# Mutating an antibody Fv against holo-[acyl-carrier-protein] synthase

The target is holo-[acyl-carrier-protein] synthase from Egibacter rhizosphaerae, an enzyme that attaches phosphopantetheine to acyl carrier protein. The site is largely helical, with adjoining loops, and mixes charged and nonpolar side chains.

Target sequence: MVGVGVDAIEIVRVRLALARTPSLVERLWTAAEGVHCTAPDGDLRVGSLATRFAAKEAVAKALGSGFHGFGFTDVEVVANADGKPEVVLHAGAAARAEEEGIARVHLSLSRTRDLALAQAVAVGAPR

Starting Fv: VH: QVQLQQPGAELVKPGASVKLSCKASGYDSEDNGMHWVKQRPGHGLEWIGEIFSELNYTNYNEKIQKKATLTADKSSSTAFMQLSSLTSEDSAVYYCAREDDDPWGAVWGAGTTVTVSS VL: DILLTQSPAILSVSPGERVSFSCRASQSVRNYLHWYQQRTNGSPRLLIKYVSTLFSGIPSRFSGSGSGTDFTLSINSVESEDIANYYCQQSRGRKSTFGSGTKLEIK

In silico complex, binder last:
Amino acid sequence: MVGVGVDAIEIVRVRLALARTPSLVERLWTAAEGVHCTAPDGDLRVGSLATRFAAKEAVAKALGSGFHGFGFTDVEVVANADGKPEVVLHAGAAARAEEEGIARVHLSLSRTRDLALAQAVAVGAPR
Amino acid sequence: QVQLQQPGAELVKPGASVKLSCKASGYDSEDNGMHWVKQRPGHGLEWIGEIFSELNYTNYNEKIQKKATLTADKSSSTAFMQLSSLTSEDSAVYYCAREDDDPWGAVWGAGTTVTVSS
Amino acid sequence: DILLTQSPAILSVSPGERVSFSCRASQSVRNYLHWYQQRTNGSPRLLIKYVSTLFSGIPSRFSGSGSGTDFTLSINSVESEDIANYYCQQSRGRKSTFGSGTKLEIK
């Protein structure tokens, strides 16, 4: 089974939302993502949070369901040894992928100064 | 000062769908989070989910089993919750509440009473 | 899920008495704990945000305290208008949850 998702978000929108509602960091990102996206001085790396936000949206679209039955923290963006972004699915997101016959989700991230973009491709097991 | 207006009542048949509205007024364009809460007669409060229009983000309580779909229309300052495949367990008051100050819950609608009966 | 346990289920006191409502979380919610009042046929009304911060327009007889997993709402001199259900609510987890509530009755 193949699914595709793409999402883009203006980084300023993430910045404004976090300024008004600081608790969103713990609600929308995993603890590991929060640590990764926090500078040593404690400042949030909003661009990095925005790309992960877009990634979670793109993955949910590629799974075909959106965020029904699972939430943002069930889609985790991690970096491999080379710094390449990869997706780890938890709880309800992992269950959805299994139901849809999805073996792997590929992820690509990009951003400009103003815009965060993510694309996700969900692929089934080889026949 | 934000006010949230909800219709007072909706009578629907089992198996049907209903779309509940929550119109915000009195804010200066900061369309922050909107939460939805269910309360069955004689029961406590149950959080259904939230929508942050600025982020195009939704988040749902899994116990609702995809019963609810949250949307918003920024041009009319109105949030919506669609309830599908209605049963008697969906008969309740449904509140909307806005997150104007962190945390949410500073402003609540008066609630819409949904009655599911044949 | 973060379970909020409220005790007791019913408090019955005389006017002018001090009353306290307990809320215990199944895991730490840090300071993301809030208190609501709901009168019969009314919408929930925010009383206290972030454990101890009194919301605008709420009488000063209301106060909150606690941290982590153990929280208290207090009314230092109960008035007849305080007859209502009282709920704690946490906003730390992905899924916001409410306690089961404590009903305040006035003798």

Every structure and binding effect described here is computed rather than measured. Antibody residues carry H: for the heavy chain or L: for the light, target residues have no prefix, and numbering is sequential along each chain. Each design is built on and compared with the baseline, the best design so far.

## H:E54L/L:Y32K

The H:E54L/L:Y32K design is predicted to be strongly beneficial and becomes the baseline. In CDR-H2, H:E54 only grazes R13 and L16, whereas leucine rests against L16 and A17 and makes a backbone hydrogen bond to R13. In CDR-L1, lysine turns a marginal contact with E26 into a salt bridge. Either the nonpolar packing or the charge pairing could explain the gain, which comes despite H:E30 losing its salt bridge to R20.

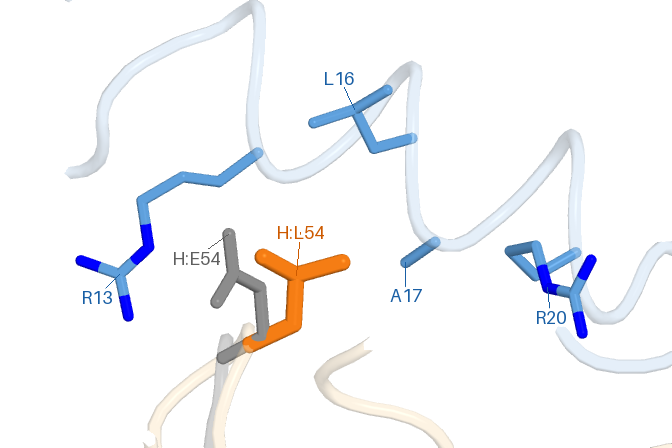
H:E54L is shown with the old side chain gray, the new one orange, and target residues R13, L16, A17 and R20 blue. Each close-up shows one of several predicted models, with close polar atoms joined by dashes; the discussion ignores those that don't recur across predictions.

## H:H35S/H:E50D

After H:H35S/H:E50D, predicted affinity is lower, so the baseline stands. Serine loses the histidine's faint contact with R27, while H:D50 retains the salt bridge to that arginine. Shortening both side chains may leave R27 less snugly held.

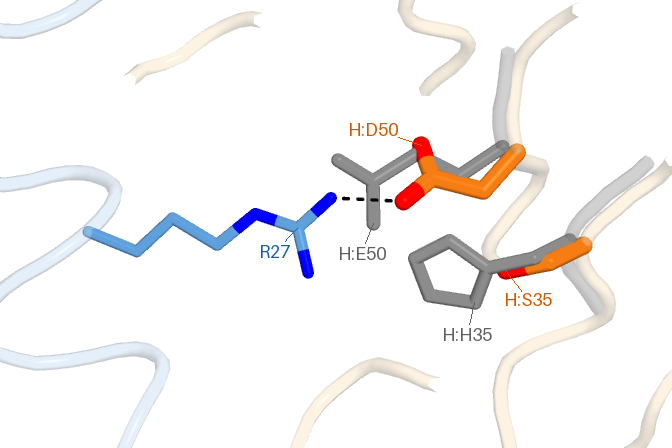
H:E50D and H:H35S are shown with R27.

## H:S29G/L:R94V

In silico, the affinity of H:S29G/L:R94V declines relative to the baseline, and the pair is dropped. Glycine removes the hydrogen bond from H:S29 to R20, while valine lies against G71 as L:R94 does. The missing bond is a plausible cause, though neither mutation is tested alone.

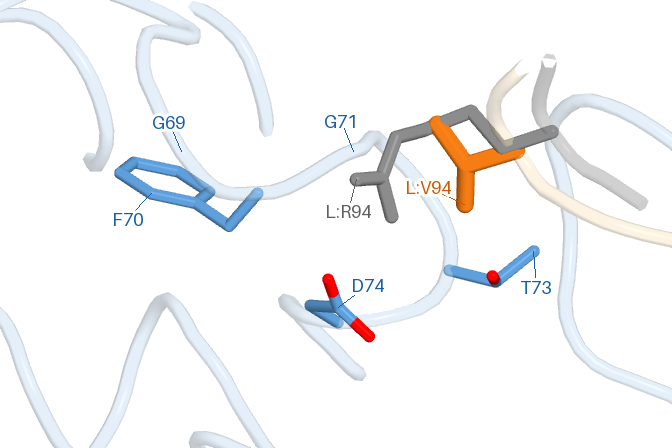
L:R94V is shown near G69, F70 and G71.

## H:L55P/H:D100T

After H:L55P/H:D100T, the antibody likely binds far more loosely, and neither mutation is kept. In the baseline, H:L55 nestles against nonpolar V14, A17 and F53, while H:D100 merely brushes R20. The mutant cannot be placed reliably on the target. Proline may both reduce that packing and distort CDR-H2.

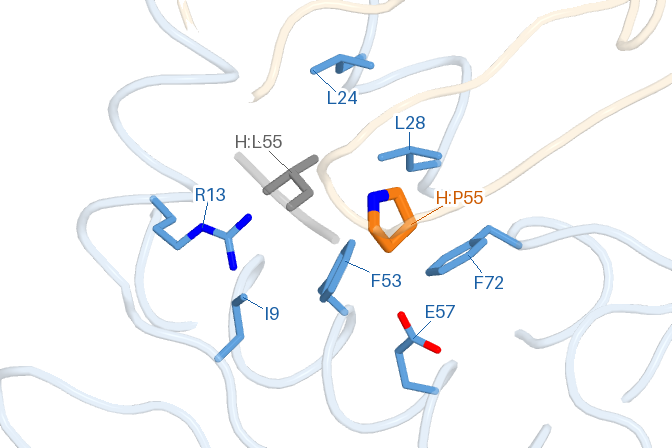
H:L55P is shown with I9, L24, L28 and F53.

## H:L55K/H:E99W

The expected effect of H:L55K/H:E99W on affinity is severely detrimental, leaving the baseline unchanged. Lysine brings charge to the leucine's hydrophobic patch, and tryptophan removes the carboxylate that pairs H:E99 with R27. Either could be responsible, and no dependable model of the complex emerges.

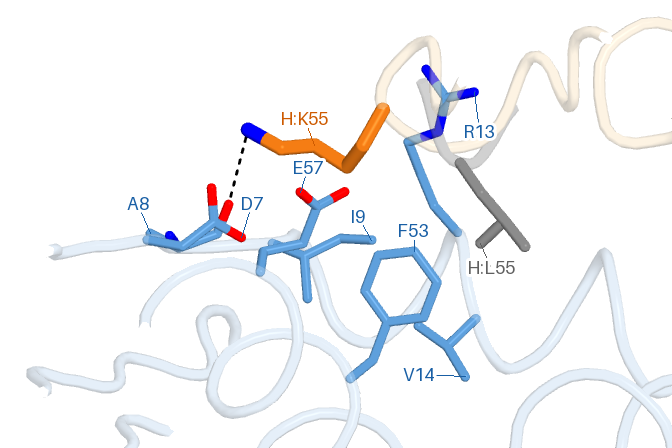
H:L55K is shown with I9, V14, F53 and E57.

## H:N56L/H:Y57F

Given H:N56L/H:Y57F, the antibody is predicted to bind much worse, so both are discarded. Heavy position 56 stays at the fringe of E57, and phenylalanine preserves the tyrosine's packing with L28 and F72. These contacts do not explain so large a loss.

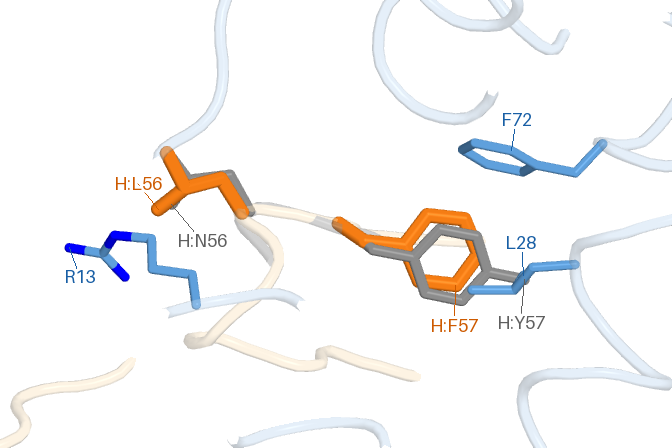
H:Y57F and H:N56L are shown with R13, L28 and F72.

## H:L55Y

The computed verdict on H:L55Y is strongly detrimental, and leucine stays. This mutation alone leaves the antibody without a credible binding mode. The space beside V14, A17 and F53 probably suits a branched aliphatic group better than a bulky ring.

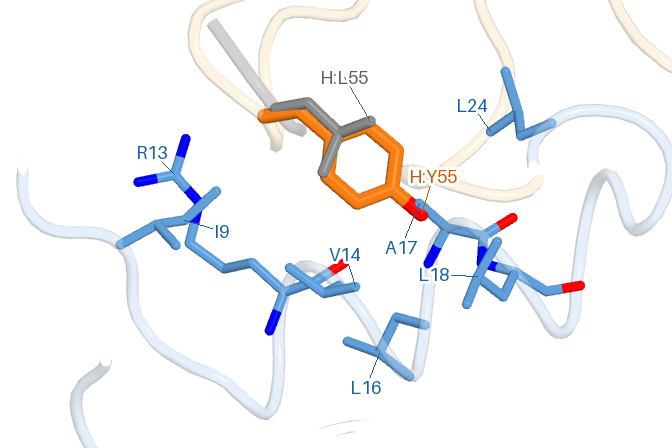
H:L55Y is overlaid on the baseline pose, near R13, V14 and A17.

## H:Y57E

After H:Y57E, modelled affinity is far lower, and tyrosine is retained. The mutant's placement is uncertain, but a carboxylate is presumably a poor substitute for a ring lying against hydrophobic L28 and F72, since burying an unpaired charge is costly.

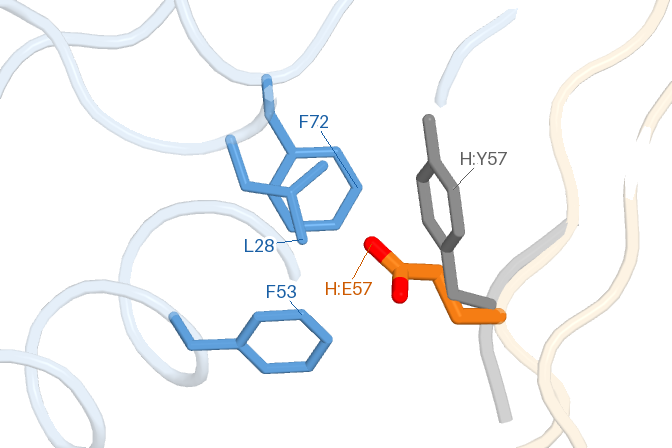
H:Y57E is overlaid on the baseline pose, with L28, F53 and F72.

## L:K95H

In silico, the affinity of L:K95H improves, and this design becomes the baseline. Neither lysine nor histidine at this CDR-L3 position touches the target consistently, so the contacts offer no explanation. An indirect effect on loop shape or charge is possible.

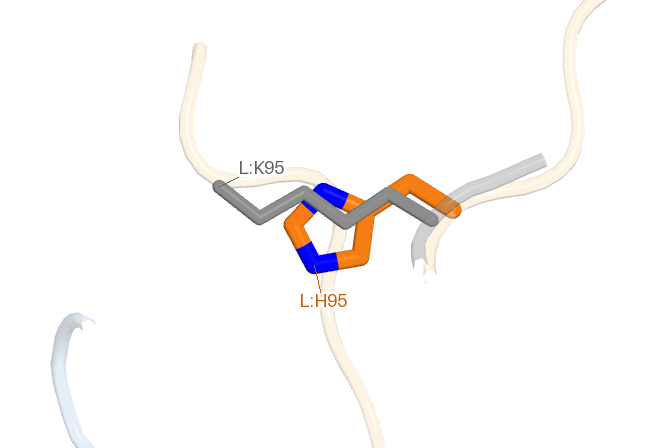
L:K95H is shown with no target residue close enough to draw.

## H:F52L/H:E99D/H:D100T

After H:F52L/H:E99D/H:D100T, the antibody is expected to bind about as before, and the baseline holds. H:F52 contacts T21, L24 and R27, whereas leucine keeps only L24. H:D99 still pairs with R27 but leaves T21, and threonine forfeits the salt bridge that H:D100 makes to R20 in this baseline. The lost contacts appear dispensable, unless the mutations offset one another.

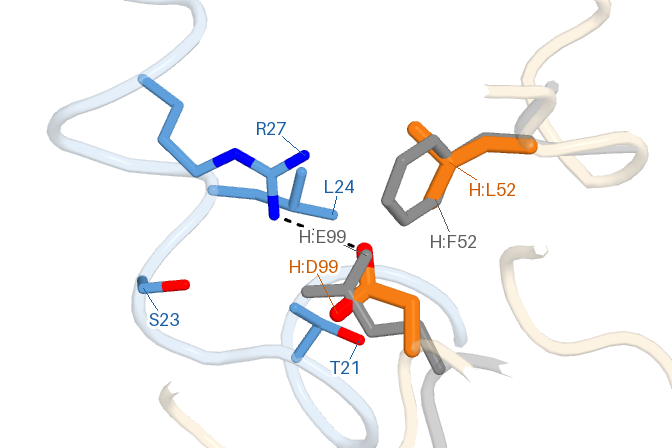
H:F52L and H:E99D are shown with T21, S23, L24 and R27.

## H:F52P

The predicted effect of H:F52P on affinity is highly detrimental, and it is rejected. The ring that meets T21, L24 and R27 is gone, and no trustworthy pose remains. Because the preceding design tolerates leucine here, proline's backbone constraint is a likelier cause than lost aromaticity.

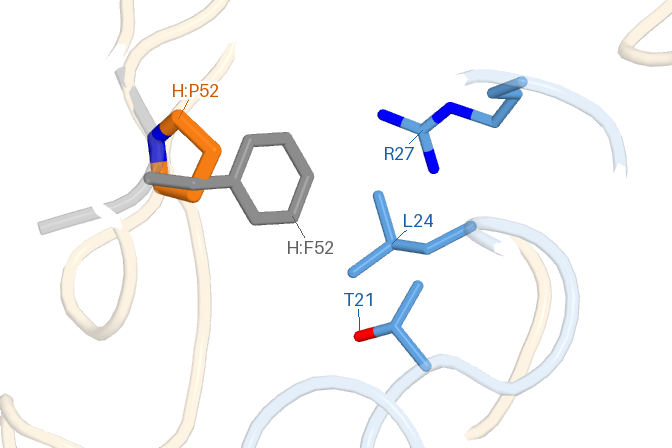
H:F52P is shown with T21, L24 and R27.

## H:N32Y/L:R30G/L:K32Y

Given H:N32Y/L:R30G/L:K32Y, the antibody is expected to bind worse, so none carries forward. H:Y32 leans on R20 as asparagine does, and light position 30 has no lasting contact before or after. Restoring L:Y32 trades the E26 salt bridge for a hydrogen bond, which may account for the decline.

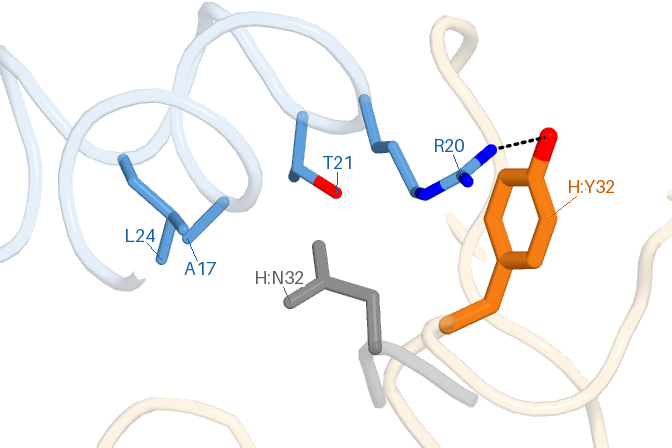
H:N32Y is shown with A17, R20, T21 and L24.

## H:G33P/H:F52L/H:W104R

The H:G33P/H:F52L/H:W104R design is computed to be beneficial and becomes the baseline. Proline adds packing against T21 that glycine lacks, and H:D101 settles against T21 and P22. Meanwhile, H:L52 gives up the phenylalanine's packing and only skims A17 and L24. H:R104 replaces a tryptophan lacking steady contact and puts positive charge near R27, normally a liability. A closer fit around T21 may outweigh these costs, but no mutation can be credited individually.

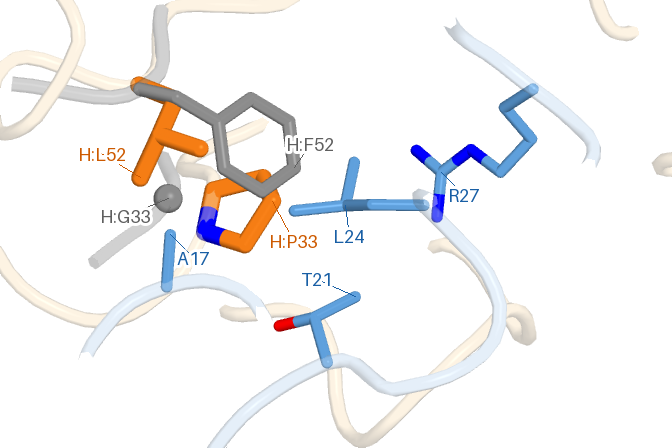
H:F52L and H:G33P are shown with A17, T21, L24 and R27.

## H:Y57R

After H:Y57R, predicted affinity is much lower, so tyrosine remains. Arginine keeps F72, reaches F53 and F67, and forms a salt bridge with target E57, but it abandons L28. H:L54 and H:L55 also lose their packing with R13, and H:E62 its hydrogen bond to the G69 backbone. The new contacts apparently cannot repay a disturbed fit and a charge among nonpolar residues.

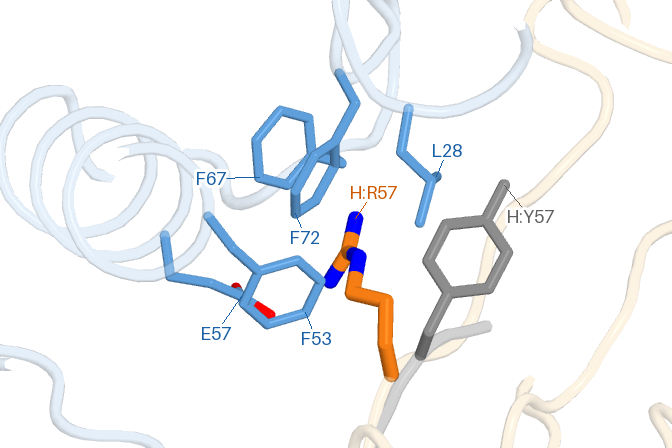
H:Y57R is shown with L28, F53, E57, F67 and F72.

## H:N32E/H:L54S/L:K32L

In silico, the affinity of H:N32E/H:L54S/L:K32L falls below the baseline, and the design is set aside. Glutamate exchanges the asparagine's hydrogen bond to R20 for a salt bridge. However, serine surrenders the packing with R13, L16 and A17, and L:L32 loses E26. Those losses probably dominate, consistent with the first design's gain at the same positions.

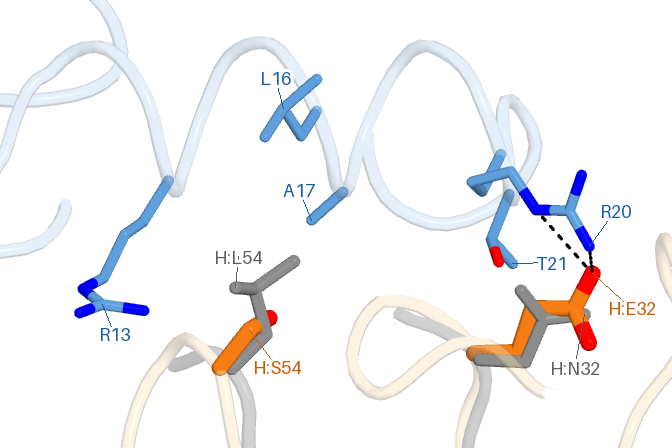
H:L54S and H:N32E are shown with R13, L16, A17 and R20.

## H:L55R/H:E99K

After H:L55R/H:E99K, the antibody is predicted to bind far more loosely, and the baseline is kept. The complex cannot be modelled with confidence. By inference, arginine suits the V14, A17 and F53 patch poorly, while lysine turns attraction to R27 into repulsion.

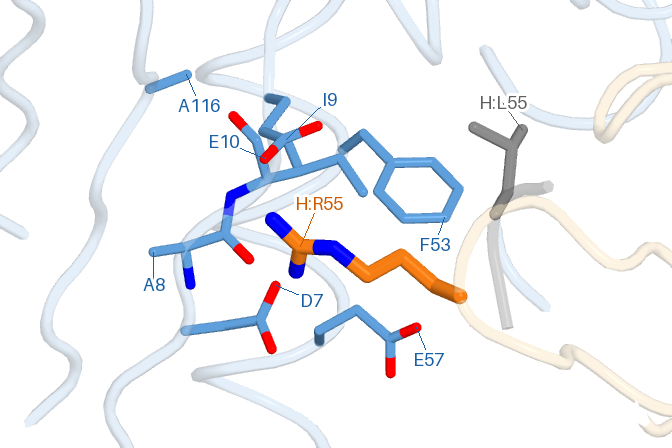
H:L55R is overlaid on the baseline pose, near I9, F53 and E57.

## The best design and what the target wants

The best design carries H:G33P/H:F52L/H:E54L/H:W104R/L:Y32K/L:K95H and is predicted to bind far better than the starting Fv, with a confidently modelled interface.

Final Fv: VH: QVQLQQPGAELVKPGASVKLSCKASGYDSEDNPMHWVKQRPGHGLEWIGEILSLLNYTNYNEKIQKKATLTADKSSSTAFMQLSSLTSEDSAVYYCAREDDDPRGAVWGAGTTVTVSS VL: DILLTQSPAILSVSPGERVSFSCRASQSVRNKLHWYQQRTNGSPRLLIKYVSTLFSGIPSRFSGSGSGTDFTLSINSVESEDIANYYCQQSRGRHSTFGSGTKLEIK

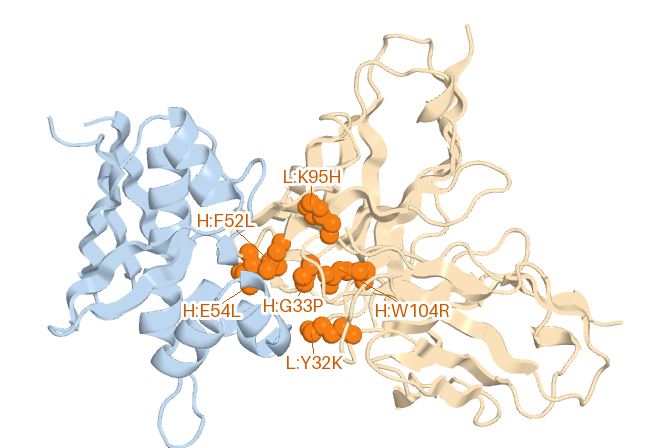
The final complex is shown with the target pale blue, the antibody pale orange, and side chains that differ from the start as orange spheres.

The predictions favor a hydrophobic CDR-H2, with H:L54 against L16 and A17, H:L55 against V14, A17 and F53, and H:Y57 against L28 and F72. Around this core they favor complementary charges: acidic heavy positions 50 and 99 for R27, and L:K32 for E26. H:P33 against T21 and a hydrogen-bonding H:N32 beside R20 also belong to the preferred interface, and L:H95 helps without a steady contact. Support for heavy positions 32, 33, 50, 54 and 99 and light position 32 comes only from combined mutations.

The predictions disfavor tyrosine at heavy position 55, either charge at 57, and proline at 52, where phenylalanine or leucine serves. Designs that include proline or a positive charge at 55 also fare badly. An added salt bridge appears to be a poor trade when it costs the nonpolar packing of CDR-H2.